The target was an XMAP215/Dis1/CLASP TOG domain-containing protein from Pancrustacea, possibly a single domain of it. The site was a largely helical surface with adjoining loops, where nonpolar side chains lay among charged ones, and the binder was a nanobody of 113 residues.

Target sequence: MEEDTEYKKLPIDERCVHKLWKARVSGYEDAAKLFRQIDEEKSPEWNKYLGLIKKFVVDSNAMAQEKGLEAALVYIENAGCAGKTVGDVMPGIV

Starting nanobody: QVQLQESGGGLVQPGGSLRLSCAASGTSSPPLDLGWYRQAPGKERELVASILINGVAGYAESVEGRFTISRDNVKNTLYLQMNSLKPEDTAMYYCRDFRSGSWGQGTQVTVSS

Predicted structure:
Amino acid sequence: MEEDTEYKKLPIDERCVHKLWKARVSGYEDAAKLFRQIDEEKSPEWNKYLGLIKKFVVDSNAMAQEKGLEAALVYIENAGCAGKTVGDVMPGIV
Amino acid sequence: QVQLQESGGGLVQPGGSLRLSCAASGTSSPPLDLGWYRQAPGKERELVASILINGVAGYAESVEGRFTISRDNVKNTLYLQMNSLKPEDTAMYYCRDFRSGSWGQGTQVTVSS
């Protein structure tokens, strides 16, 4: 069954890579909220999204693109603020 | 506040290469999350490549494998190495600082035989 809104039942990470751009926007928005809420450095959520950020930053749909970029920036700011080690994401920069 | 200045555009034959530069100035904090966009006549501006402070780089499917984004943090300069250029890559190329939303003035790339 194909529906414009069935994607809302999917996990955030699945929505972020969905074929429908509206699903990806929904995923990016919820991912950003999740990233702001996580305050423990060993949360498995950080590792779940580490590999997906590459896709967030170059979404092909113009409307989803800004949301993906925003979520990626929130990830970087909050992963560092949540006590993630400085080398976890950028081993040669910090 | 942040000022961005693109350079390196020009006329090149198909299959050729160009390297674009984007110098950042006008702030005490270097811009850390940057991207290259392009706009061909009659088309919307599109994101071509992004690089974030953590080193993550992403590429539009149309340029992946041919273009490489990089950054020199000492010089506060963003680069785009463009190889195997095609006529479809003809566009005005802009750099953007994602955090401030500031744009450069653009540099023209023309790929024509």
């Amino acid at each position: 069954m194909e529906e414009d809104t069935e994607y809302k039942k999917l996990p955030i990470d699945e929505r972020c890579v969905h074929k429908l751009w509206k699903a990806r926007v929904s995923g990016y928005e919820d991912a950003a909220k999740l990233f702001r809420q996580i305050d423990e450095e060993k949360s498995p959520e950080w590792n779940k999204y580490l590999g997906l950020i590459k896709k967030f930053v170059v979404d092909s749909n113009a409307m989803a693109q800004e949301k993906g970029l925003e979520a990626a920036l929130v990830y970087i700011e909050n992963a560092g603020c949540a006590g993630k080690t400085v080398g976890d994401v950028m081993p040669g920069i910090v | 506040q942040v000022q961005l200045q693109e350079s390196g555009g020009g006329l090149v034959q198909p299959g050729g290469s160009l390297r674009l530069s984007c110098a950042a100035s006008g702030t005490s904090s270097p811009p850390l999350d940057l991207g290259w966009y392009r706009q061909a006549p009659g088309k919307e501006r599109e994101l071509v490549a992004s690089i974030l402070i953590n080193g993550v780089a992403g590429y539009a499917e149309s340029v992946e494998g041919r273009f490489t984004i990089s950054r020199d943090n000492v010089k506060n300069t963003l680069y785009l190495q463009m190889n195997s250029l095609k006529p479809e890559d003809t566009a005005m190329y802009y750099c953007r600082d994602f955090r401030s939303g500031s744009w450069g003035q653009g540099t023209q790339v023309t790929v024509s035989s």

Nothing here was measured: the structures were models, and every statement about binding was a prediction drawn from them. Residues were numbered sequentially along each chain, not by an antibody scheme.

In the starting model, the nanobody's CDR2 lay across the target's Ile53, Lys54, Val57, Ile76 and Met90, with Ser50 hydrogen-bonded to the backbone of Val57. Framework Leu47 met the target's Val58 and Gln65, and Asp33 in CDR1 met its Leu73. From CDR3, Phe98 rested on target Leu69, while Arg96 and Arg99 formed salt bridges with Glu66 and Glu77. This design was the first reference, meaning the best so far, on which each substitution was made and against which it was judged.

The first step, Asn54→Thr in CDR2, was predicted to diminish binding. Asparagine had rested against target Ile76, whereas the threonine variant could not be placed reliably. Branching close to the backbone may have suited the loop poorly, but there were no dependable contacts to check this against.

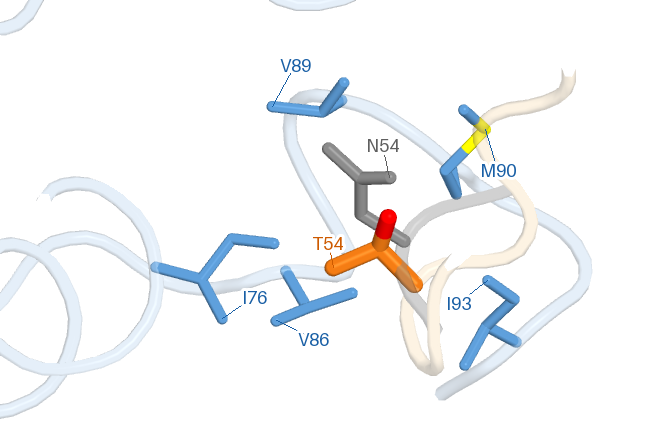
Asn54→Thr near target Ile76, Val86 and Met90, with the old side chain in gray, the new one in orange and target residues in blue. These views use one predicted model apiece and draw its polar contacts as dashes; the text goes by what most predictions agree on, which may be fewer bonds.

Asn54→Leu also ranked lower, again with an uncertain binding mode. Leucine is close to asparagine in size and might have seemed a natural partner for target Ile76. Together, the two results suggested that the polar amide offered something beyond simple contact.

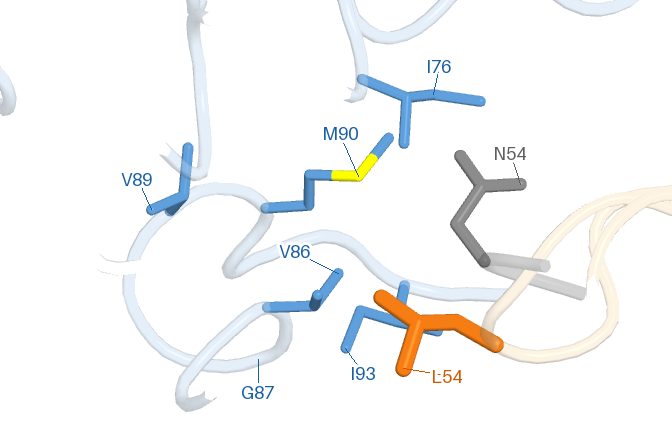
Asn54→Leu, with target Ile76, Val86, Met90 and Ile93.

Tyr59→Asp, in CDR2, left the ranking about where it was. The tyrosine had only grazed target Val58, so there may have been little to lose. The variant's placement was doubtful, however, and the reference was retained.

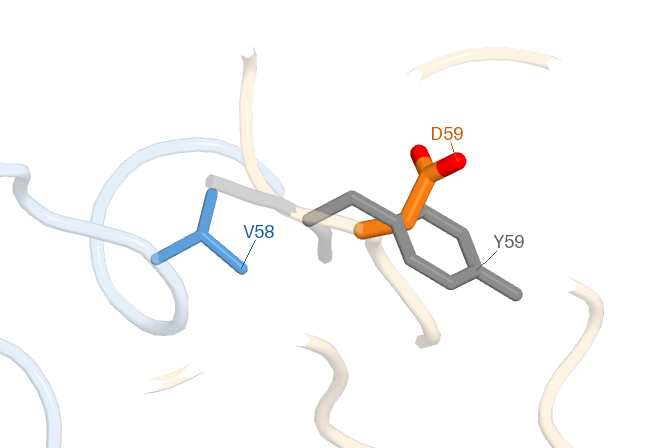
Tyr59→Asp beside target Val58.

The calculation disfavored Gly58→Asp. This CDR2 glycine had lain at the fringe of the target's Lys54, Val57 and Val58. Aspartate might have paired with the lysine, but no trustworthy arrangement emerged, and the added bulk could have crowded a close approach of the two chains.

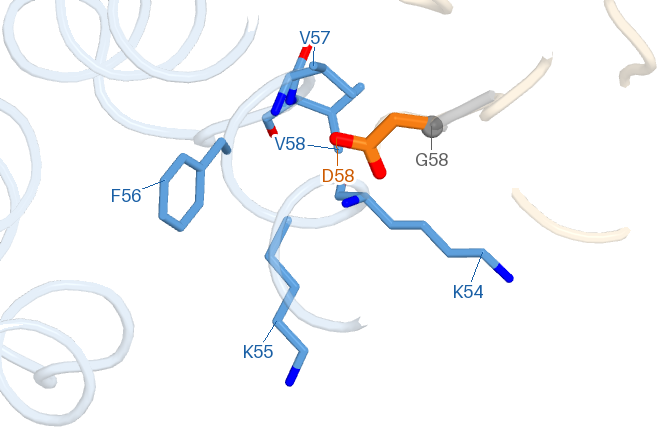
Gly58→Asp, laid onto the earlier design's pose, with target Lys54 through Val58.

Arg96→Glu in CDR3 was computed to be unfavorable. It replaced the positive partner of target Glu66 with a negative one. The variant's position was unresolved, but trading a salt bridge for repulsion was a plausible cause.

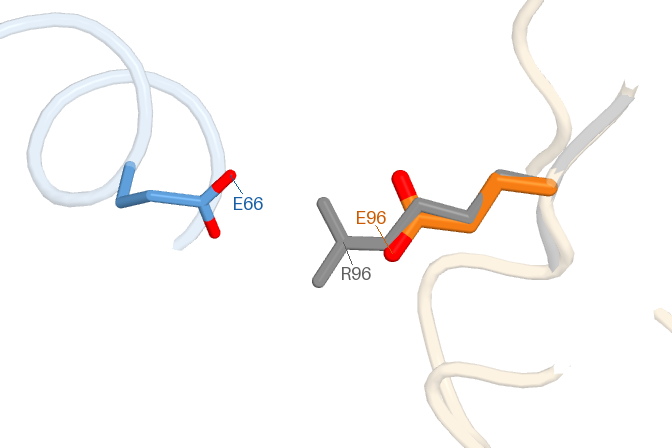
Arg96→Glu, laid onto the earlier design's pose, with target Glu66.

Gly58→Ser was predicted to be harmful, and it too lacked a well-defined complex. Since a small neutral residue shared aspartate's outcome, charge alone was an unlikely explanation. The position seemed to need either the room or the backbone freedom that glycine provides.

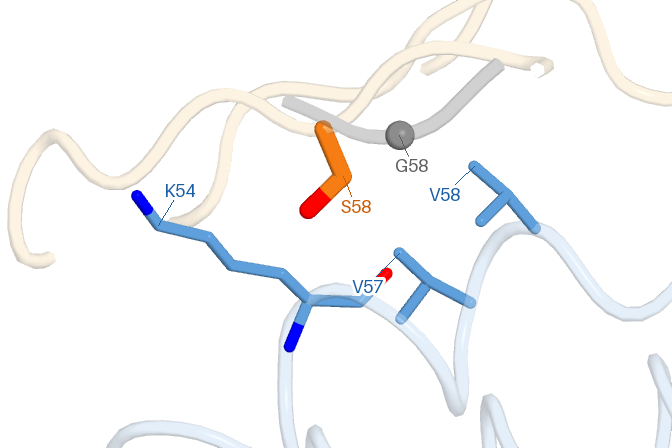
Gly58→Ser near target Lys54, Val57 and Val58.

With Arg99→Tyr in CDR3, the design ranked lower. Arginine had formed a salt bridge with target Glu77, which a neutral tyrosine could not reproduce. The model did not settle on a placement, so the lost charge pairing remained a likely reason only.

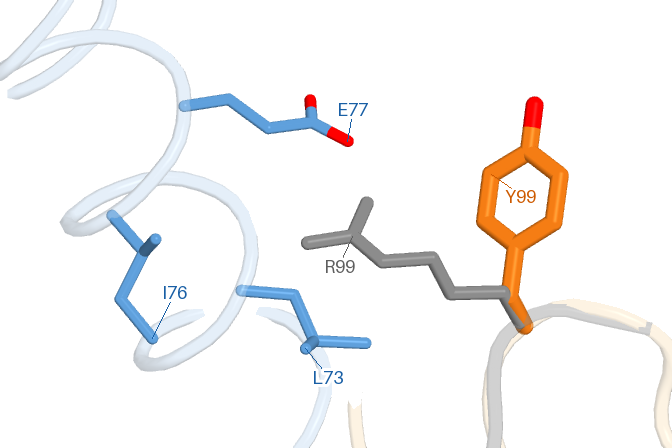
Arg99→Tyr, laid onto the earlier design's pose, with target Leu73, Ile76 and Glu77.

Ile53→Gln, in the nanobody's CDR2, was predicted to boost binding. The isoleucine had contacted target Ile76 and Met90, and glutamine kept only Ile76. That change did not account for the gain, although a flexible polar side chain may have been comfortable at a partly exposed position. This variant became the reference.

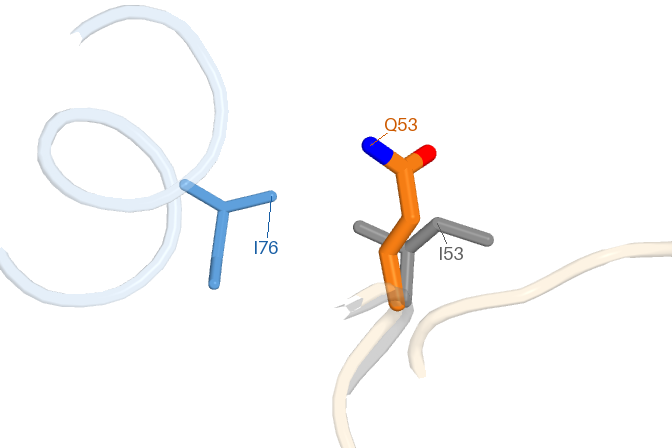
Nanobody Ile53→Gln beside target Ile76, with the old binder laid onto the new pose.

Asp33→Leu in CDR1 was favored by the calculation. Aspartate had held a charge against the nonpolar target Leu73, while leucine reached both Leu73 and Leu69, probably sparing the cost of stripping water from a carboxylate. The nanobody also shifted. Its Leu32 came onto target Ile76 and Glu77, its Leu52 exchanged target Val57 for target Ile53, and its Gln53 left Ile76. The benefit may therefore have come partly from the new seating. Leu33 joined Gln53 in the reference.

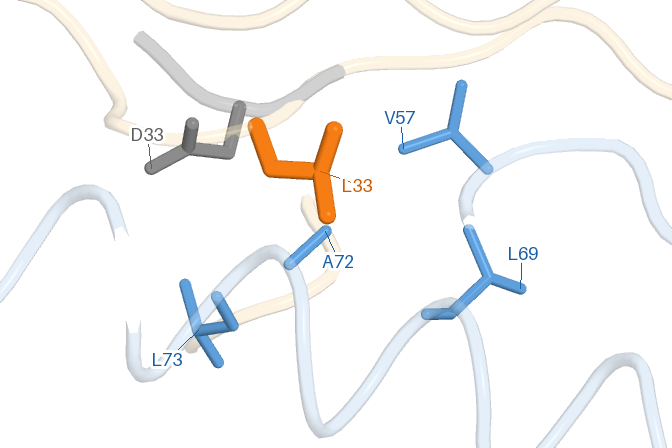
Asp33→Leu with target Val57, Leu69, Ala72 and Leu73, the old binder laid onto the new pose.

Val56→Glu in CDR2 was predicted to diminish binding. Valine had nestled against the target's Ile53 and Lys54, but glutamate merely brushed Lys54 and formed no salt bridge. The nearby positive charge apparently did not make up for the lost nonpolar contact.

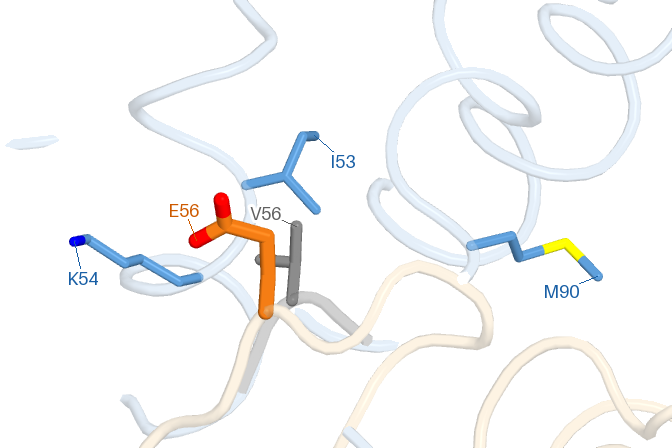
Val56→Glu near the target's Ile53, Lys54 and Met90.

Asn54→Trp ranked far lower. Where asparagine had touched target Ile76, the indole spread over Tyr75, Ile76, Ala79, Val89 and Met90, so the extent of contact gave no explanation. The large ring may have been accommodated only with strain. Like threonine and leucine, it also lacked the amide, which possibly helped to shape the loop.

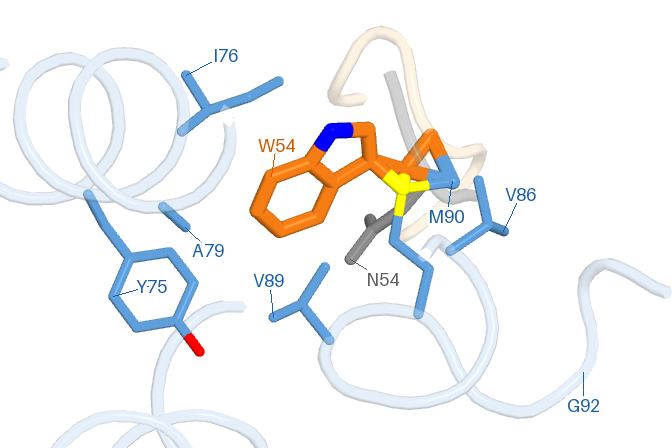
Asn54→Trp among target Tyr75, Ile76, Ala79, Val89 and Met90.

Leu52→Phe in CDR2 was computed to be unfavorable. Leucine had fitted among the target's Ile53, Ala72 and Ile76. Phenylalanine kept Ile76 and otherwise met Val57, Leu69, Val86 and Met90, as the nanobody moved. Its Tyr37 gained a hydrogen bond to target Glu66, and its Leu47 reached that residue while leaving Val58. Meanwhile nanobody Ser50 lost both its contact with target Val57 and the hydrogen bond to that backbone. The larger ring seemed to have pushed the binder away from a better fit.

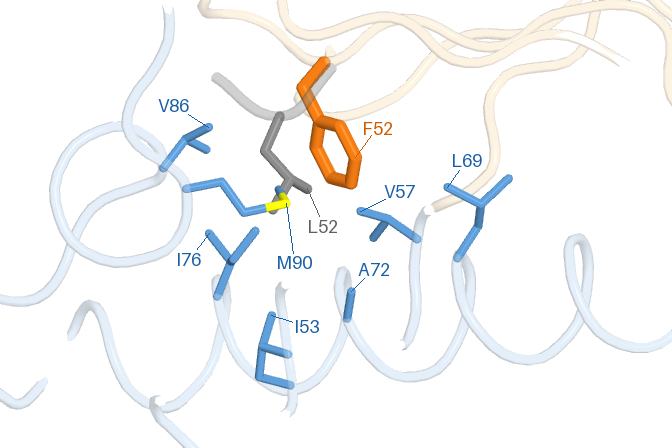
Leu52→Phe with the target's Ile53, Val57, Leu69, Ala72, Ile76, Val86 and Met90.

The calculation favored Phe98→Val in CDR3. Phenylalanine had leaned on target Leu69, whereas the smaller valine touched Leu73 as well, and nanobody Leu33 now reached target Val57. Removing the ring may have let these aliphatic side chains settle more closely together. Val98 was carried forward with Leu33 and Gln53.

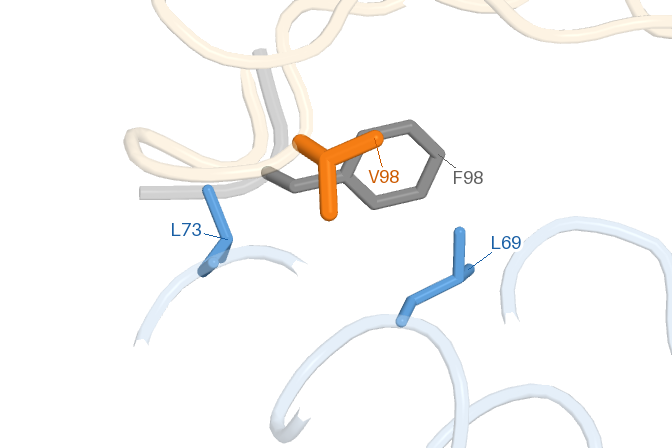
Phe98→Val beside target Leu69 and Leu73.

Ile51→Val in CDR2 was predicted to be harmless, though it brought no gain. Isoleucine had made only glancing contact with target Val94, and valine had no persistent partner. The position appeared to contribute little directly, and Ile51 stayed.

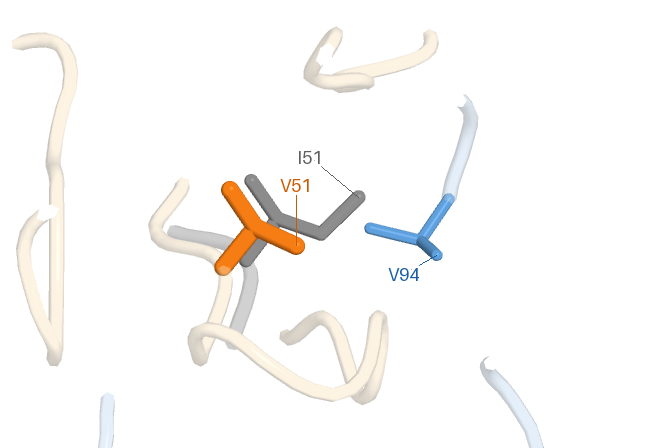
Ile51→Val near target Val94.

Gln53→Val in the nanobody made no appreciable difference to the ranking. Glutamine by now only skimmed target Val94, while valine contacted Ile76 and Val89. Elsewhere, nanobody Ser50 lost its packing against target Val57, and framework Asn73 lost its packing against target Gly92. These changes may have offset one another. The tie also argued against a strict need for polarity here, and Gln53 was kept.

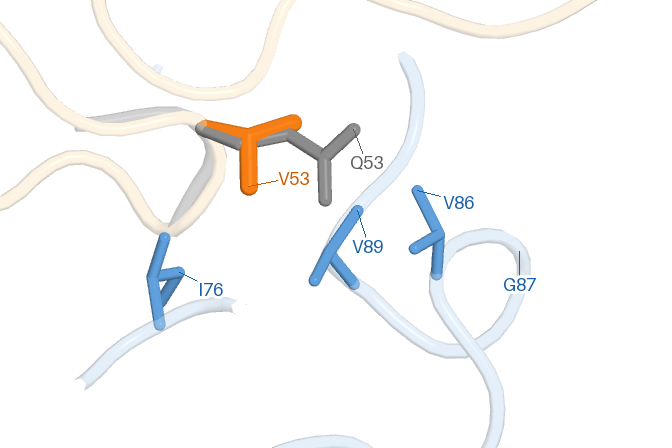
Nanobody Gln53→Val with target Ile76, Val86, Gly87 and Val89.

Val56→Ile was computed to be neutral. Isoleucine preserved valine's contacts with the target's Ile53 and Lys54. Nanobody Leu32 gained target Leu73, while nanobody Asn73 lost its packing against target Gly92. Set beside the glutamate result, this suggested that nonpolar character mattered more than a small difference in size. The reference was unchanged.

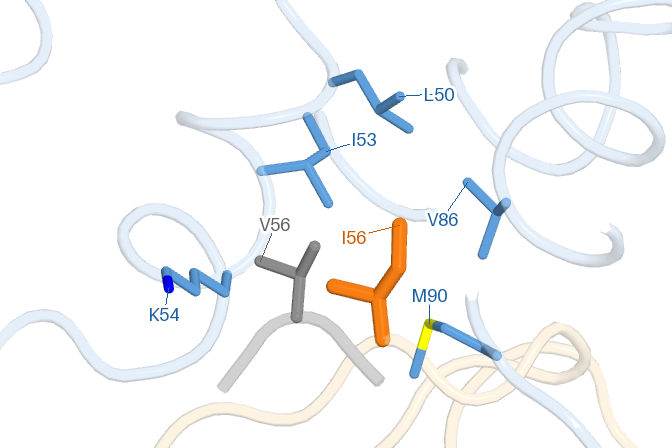
Val56→Ile with the target's Leu50, Ile53, Lys54, Val86 and Met90.

The best design overall carried Asp33→Leu/Ile53→Gln/Phe98→Val. It ranked far higher than the start, and its interface was modeled with confidence.

Final nanobody: QVQLQESGGGLVQPGGSLRLSCAASGTSSPPLLLGWYRQAPGKERELVASILQNGVAGYAESVEGRFTISRDNVKNTLYLQMNSLKPEDTAMYYCRDVRSGSWGQGTQVTVSS

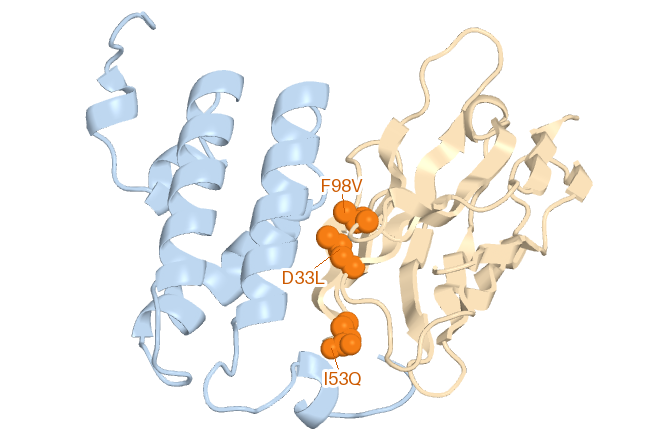
The final complex, with the target in pale blue, the nanobody in pale orange and the side chains that differ from the start as orange spheres.

For this target, the predictions favored a center of compact aliphatic side chains. The nanobody's Leu33 and Val98 covered target Leu69 and Leu73, with Leu33 extending to Val57. Its Leu52 fitted against the target's Ile53, Ala72 and Ile76, and valine or isoleucine at binder position 56 suited target Ile53 and Lys54. Nanobody Leu32 and Leu47 extended the contact to the target's Ile76 and Glu77, and Val58 and Gln65, respectively, though neither was varied.

Around that center, the calculation favored keeping the nanobody's Arg96 and Arg99 opposite target Glu66 and Glu77, its Asn54 beside target Ile76 and Val86, and glycine at binder position 58. The hydrogen bond from nanobody Ser50 to the backbone of target Val57 also looked worth preserving. In the final model, framework Arg71 and Asn73 made backbone hydrogen bonds with target Val94 and Gly92, and framework Asp72 touched target Ile93, but their importance was not tested directly. Binder position 53 accepted glutamine or valine, and position 51 and, less certainly, position 59 tolerated the changes tried.

The predictions argued against acidic residues at binder positions 33, 56, 58 and 96, against giving up either salt bridge, and against aromatic rings at 52, 54, 98 and 99. A side chain that fitted its place generally ranked higher than a bulkier one, even when the bulkier one touched more of the target.